Engineer: The target is a glutathione S-transferase from Alphaproteobacteria. Where does our 89-residue minibinder sit on it?

Target: MARYRLHCVGASGNSFKVALFLNCAGIDWEPVGVDFAGGETRDAIWRHETNQMGEIPVLEVEGRYLSQSGAILLWLAETHGVFGPSSAEERFETARWLLFDNHKFTGNFAAHRVLQSMTPALLHTDVLAYMRARVQSAFSIVDEHLANRRFILGDRPTIVDFSLVGYLYYPVEETGFDLCTAFPAIDAWRARIAALAGWRPPYEMMPVGNSLPVVRSATATLRS

Starting binder: GEEELKKLAEELEEAIKTLSFNEAADAILALHEKSSKKSVKLAMVTGPALKKASEKYLAEGTEEAEEEVEEKKKKFSVLFLDALPDMIP

Predicted structure:
């Protein structure tokens, strides 16, 4: 049994943030599949035993159950002495970007992906348009920030990069955004992250749990 | 579980052949209102069914069809936006 057990599904970009850290740091870990689509995270017993907030990822380490991907990344960086902030100033910036990621960047992109991939036939077209506008706003901020920077905090990868990038390696037919045409600085930056030793695609890194419920024949491939 | 959802998909495909769009949409809405714990898996079944029913109705080419399809989609949109925090993997 590996020292770290990550309760996750392959489709979870928040789980990918943690898995990416573990792989890039060379830490021994294993995925533990959760029946997310079947509602396991909404089950009262699961919440009592694993995560009261009813979300994945959950990092299990020596009988402890850690949740909230930003908090997990902070804990891992401090515990292992890698990919963390190196000054008080960087600690403030790390917190600032993690809160922005959760609230605006990943928060809007992950929500848009679910709506885009699963339910366009059930949704009024204004709902997707609204969510796309929110994604566009948040992504434009990060794209501008990265225009003259290799990584979010500067010249080295940190947990801020691992957090923001979490949902950016899923297929275009799931996300509805062709990042290389829409956000070129983000596209170049995610390629730099993907060049790190230990990086693998999310569905390969976490080959567990349910796939996203997408009618793929209706969403023709936008990326080639 | 999954066998029940597969059976439901077959039943919905047959029901669409005889139900009006409004009847099919209201039946699907009622299923979602009762099944919050399985909303992701249920949407895999109901989404294609609603798409098929709406395309059939819209093919009539009337303003009434466009308005009614849009009205039902607004109702579903409220339902799914309310459930959205629990649907993000």

Analyst: Mainly on a hydrophobic stretch from target A110 to V127, also reaching the region around target F36 and R42. Structures and outcomes here are computed rather than measured, with each mutation's effect inferred from how a model rates the predicted interface.

Engineer: With that design as the baseline, what does K52E do?

Analyst: The candidate is predicted to bind far worse and has no reliable placement. Binder K52, in helix 3, has no consistent target contact here, so contacts don't explain the loss.

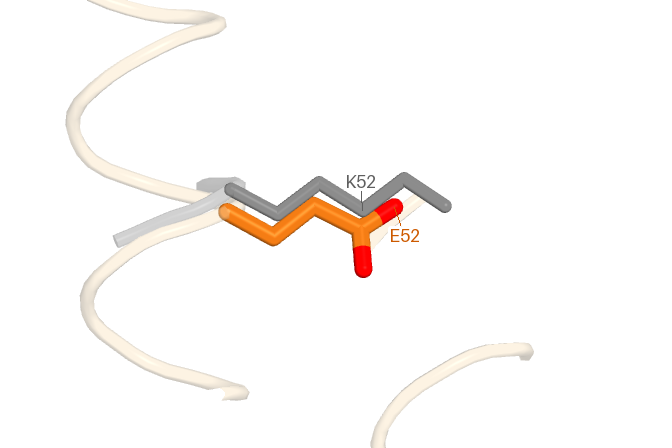
K52E, with the old side chain gray and the new orange; target residues, blue in close-ups, are too distant to appear. Throughout, dashed lines are the polar contacts of just the one model drawn; the description keeps to bonds found in a majority of the models.

Engineer: And K73N, in helix 4?

Analyst: Predicted binding is much weaker. The lysine rests against target L123 and H124, while the asparagine candidate finds no convincing pose. A shorter side chain may not reach that loop.

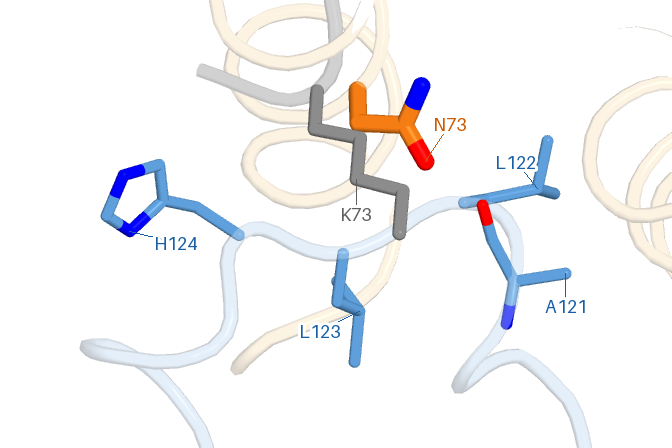
K73N beside target A121, L122, L123 and H124.

Engineer: What about L50V, in helix 3?

Analyst: It is predicted to weaken binding. Leucine packs against target L122, which the shorter valine only grazes. The binder shifts, and its F80 also loses that residue.

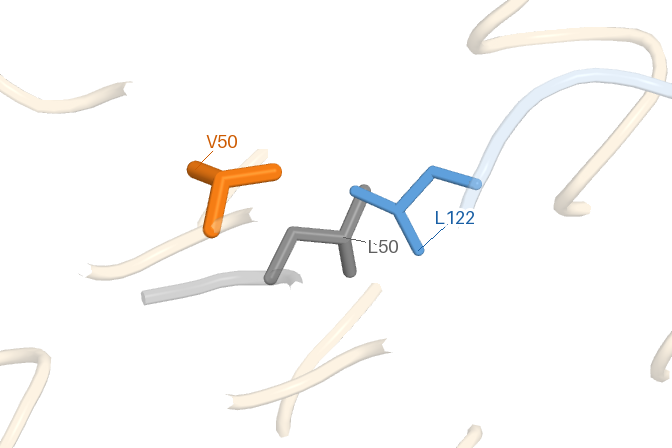
L50V with target L122.

Engineer: How does I88Y, in the terminal loop, fare?

Analyst: It is predicted to bind far worse, with no dependable pose. Isoleucine sits against target A110, A111 and V114, a nonpolar patch that may not accommodate tyrosine's ring and hydroxyl.

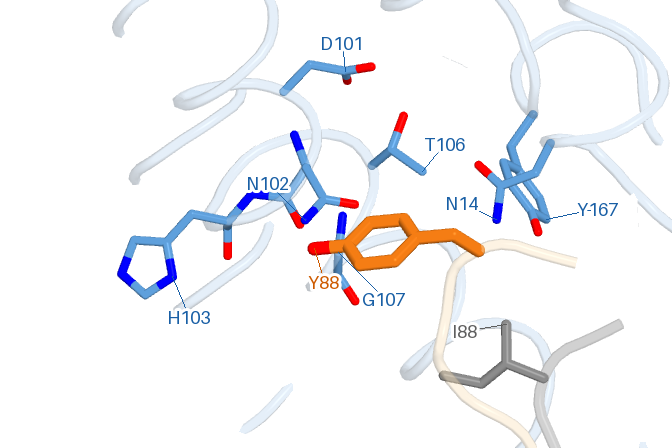
I88Y among target residues including N14, H103, T106 and Y167.

Engineer: K37E, in helix 2?

Analyst: Weaker binding is predicted. A backbone hydrogen bond between this position and target R42 disappears, and the shifted binder brings its E2 near target D35, where like charges may repel.

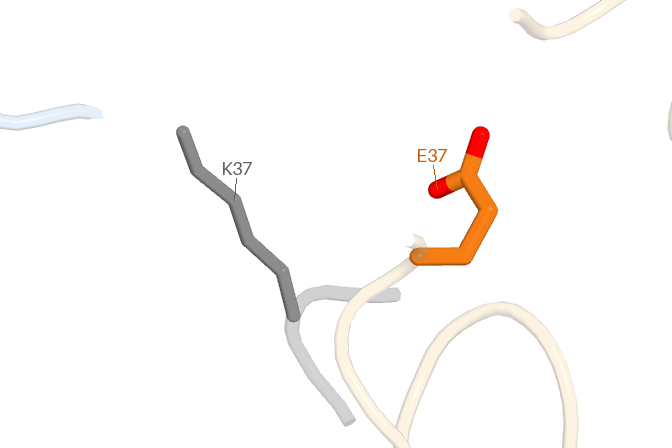
K37E, with no target residue near enough to show.

Engineer: What happens with P48E, in helix 3?

Analyst: This candidate is predicted to bind better and becomes the baseline. Proline makes no lasting contact, and glutamate only brushes target T119. However, binder V40 and K41 gain backbone-to-backbone hydrogen bonds with target A37, and binder S39 meets target G38, though some packing on target A121 to L123 is lost. Removing proline may let the helix settle differently.

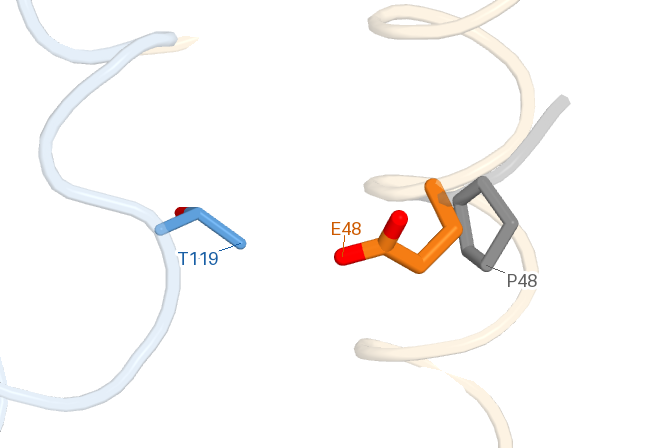
P48E near target T119.

Engineer: And F80M, in helix 4?

Analyst: It is predicted to strengthen binding, so it joins the baseline. Methionine keeps phenylalanine's contacts with target L115, M118 and L123 but leaves target V114, which binder M87 picks up. Binder L50 regains target L122, and binder P89 adds a backbone hydrogen bond to target S12. A flexible chain may fit more easily than the ring.

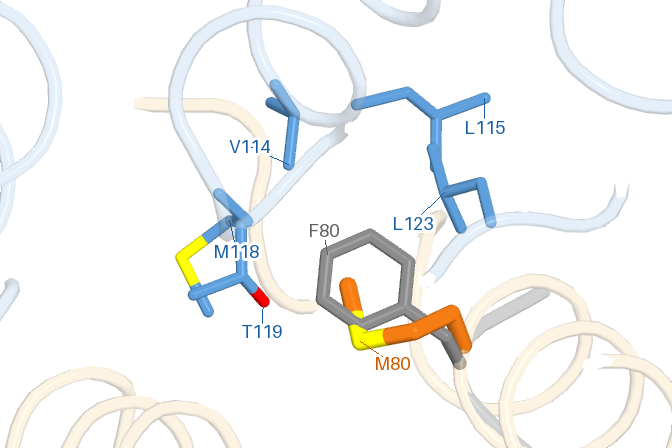
F80M with target V114, L115, M118, T119 and L123.

Engineer: What of E66K, in the same helix?

Analyst: The prediction is much worse binding. Neither residue holds a target contact, yet the binder moves, losing hydrogen bonds to target R42 and A37. The charge reversal presumably acts indirectly.

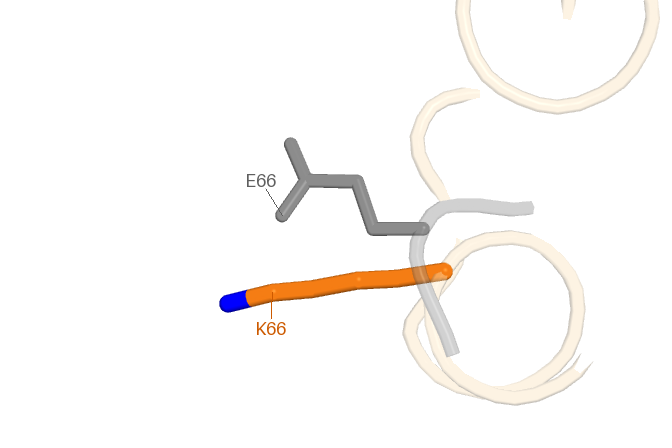
E66K, with no target residue within drawing range.

Engineer: Suppose position 80 changes again, with M80L?

Analyst: That is predicted to weaken binding sharply. Leucine keeps target M118 but loses target L115 and L123. Both methionine and phenylalanine reach those, suggesting that reach and shape matter beyond hydrophobicity.

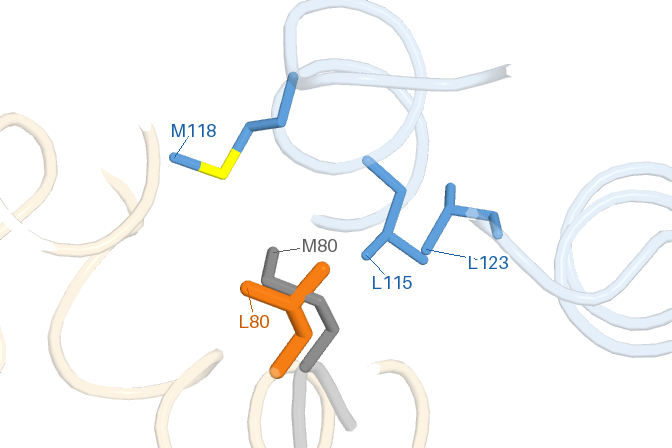
M80L with target L115, M118 and L123.

Engineer: F76K, a helical turn away?

Analyst: It is predicted to bind far worse. The ring lies against target L122 and L123, whereas lysine just skims target T119 and L122. A charged chain is probably poor cover for those leucines.

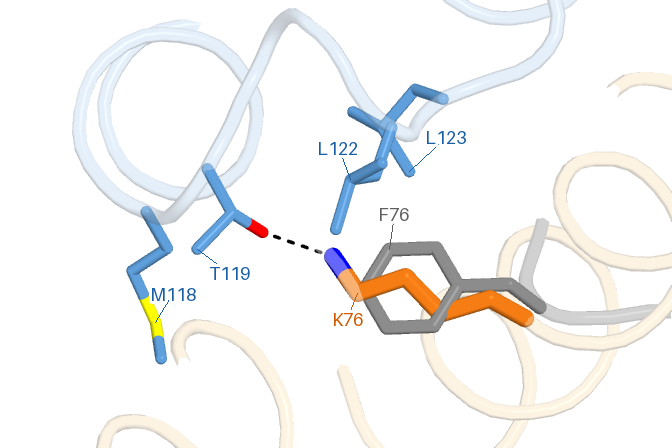
F76K beside target M118, T119, L122 and L123.

Engineer: How about S39T, in the loop before helix 3?

Analyst: This candidate is predicted to bind worse. Both residues touch target G38, but binder S36 and K37 lose their backbone hydrogen bonds to target R42. Binder K38 bonds there instead, and binder K41 forms a salt bridge with target D35, apparently without compensating. Threonine's branching may reshape the loop.

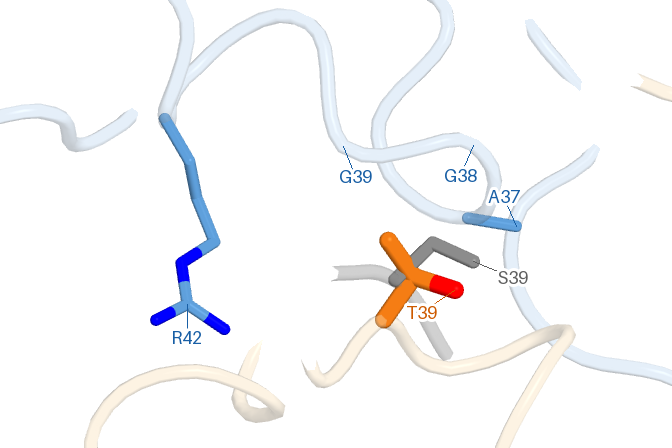
S39T with target A37, G38, G39 and R42.

Engineer: And V45L, in helix 3?

Analyst: Stronger binding is predicted, and the baseline takes on the mutation. Valine has no regular partner, while leucine reaches target L222, near the target's C-terminus. The extra length plausibly buries more nonpolar surface.

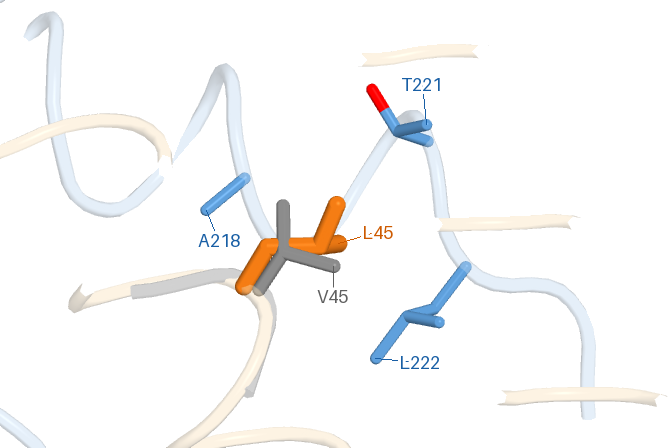
V45L near target A218, T221 and L222.

Engineer: What does G47M do in that helix?

Analyst: It is predicted to weaken binding greatly. Glycine lightly touches target T119 and L122, and with methionine the binder has no reliable placement. There may be no room for a large side chain.

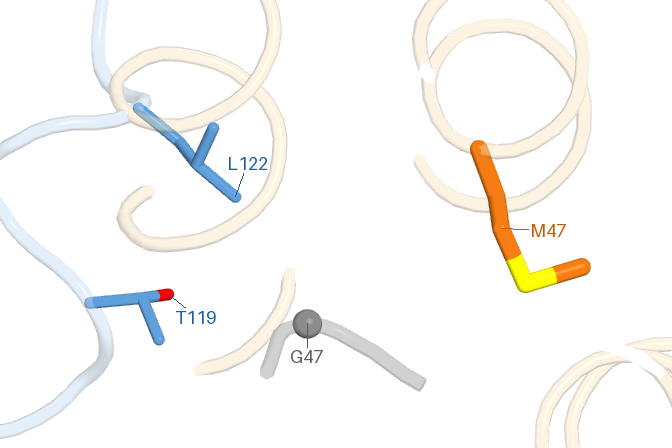
G47M with target T119 and L122.

Engineer: D86M, near the end of helix 4?

Analyst: The candidate is predicted to bind much worse. Methionine leans on target R42, but the backbone hydrogen bonds linking that arginine to this position and to binder K37 vanish. Aspartate's negative charge may help position the arginine.

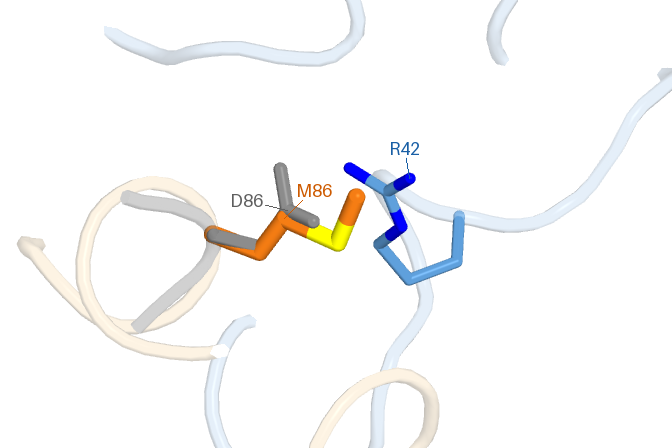
D86M beside target R42.

Engineer: What about K52E on the current baseline?

Analyst: Again it is predicted to bind worse, though by a smaller margin. The lysine now hydrogen-bonds to the backbone of target R223 and touches target S224. Glutamate gives up both for a glancing contact with target T219, which may explain this loss.

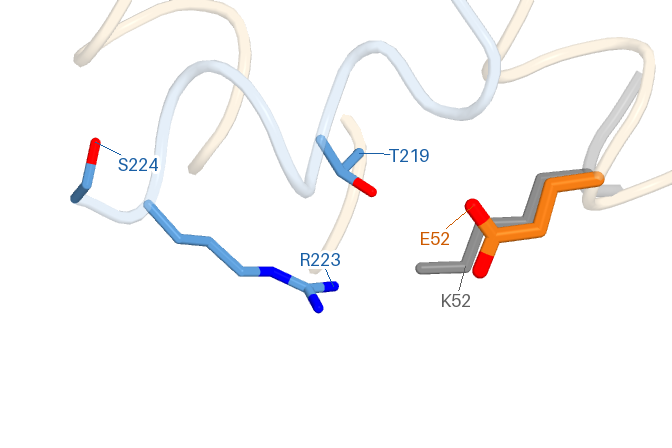
K52E with target T219, R223 and S224.

Engineer: And M87F, in helix 4?

Analyst: Predicted binding is essentially unchanged, and the baseline keeps methionine. Either side chain packs against target V114 and M118, so this spot seems to tolerate both hydrophobic shapes.

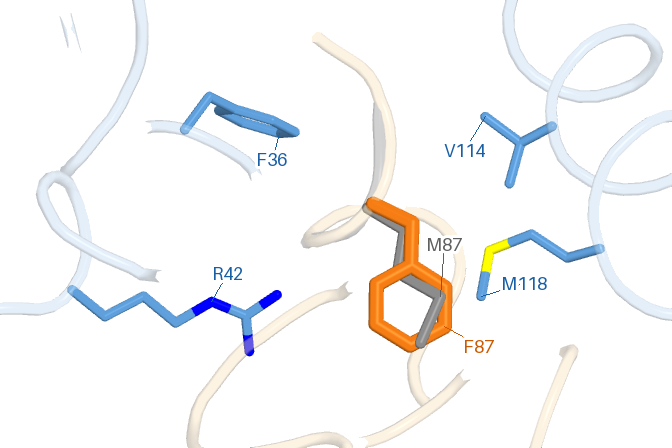
M87F with target F36, R42, V114 and M118.

Engineer: How does S54F, in helix 3, fare?

Analyst: It is predicted to bind far worse. Phenylalanine rests on target L122, which serine hardly reaches, but binder S36 and K37 lose their bonds to target R42 as binder K38 takes over, and binder S39 leaves target G38. The added bulk may disturb the fit at a distance.

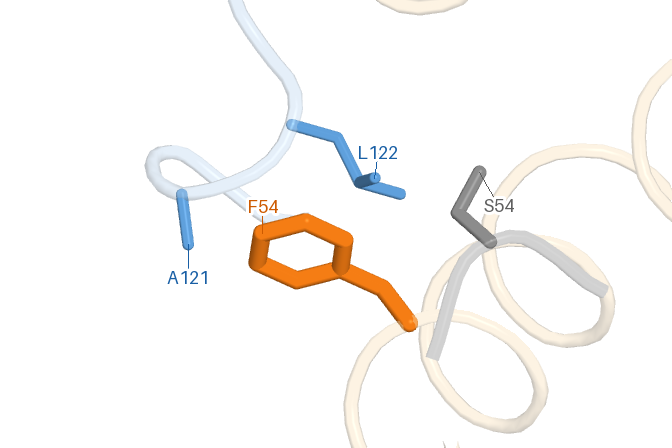
S54F near target A121 and L122.

Engineer: Which design is best overall?

Analyst: The one carrying V45L+P48E+F80M. It is predicted to bind far better than the start, with a confidently modelled interface.

Final binder: GEEELKKLAEELEEAIKTLSFNEAADAILALHEKSSKKSVKLAMLTGEALKKASEKYLAEGTEEAEEEVEEKKKKFSVLMLDALPDMIP

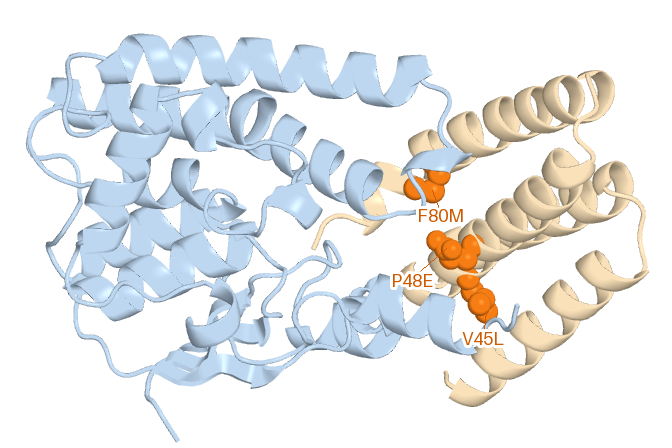
The final complex, with the target pale blue, the binder pale orange and the side chains of V45L+P48E+F80M as orange spheres.

Engineer: So what does this target want from a binder?

Analyst: The predictions favor fitted hydrophobic side chains over target A111 to V127: leucine at binder 50, phenylalanine at 76, methionine at 80, methionine or phenylalanine at 87, and isoleucine at 88. Binder L81 and L84 also pack there, though no candidate tests them. They favor lysine at binder 73, glutamate over proline at 48, and binder L45 and K52 facing the target's C-terminal end.

They also favor keeping the backbone hydrogen bonds from binder V40 and K41 to target A37, and from binder S36, K37 and D86 to target R42, with serine at binder 39. They argue against bulky replacements at binder 47, 54 and 88, shortening 50 or 73, and reversing the charge at 37, 52 or 66, even where a residue has no direct contact.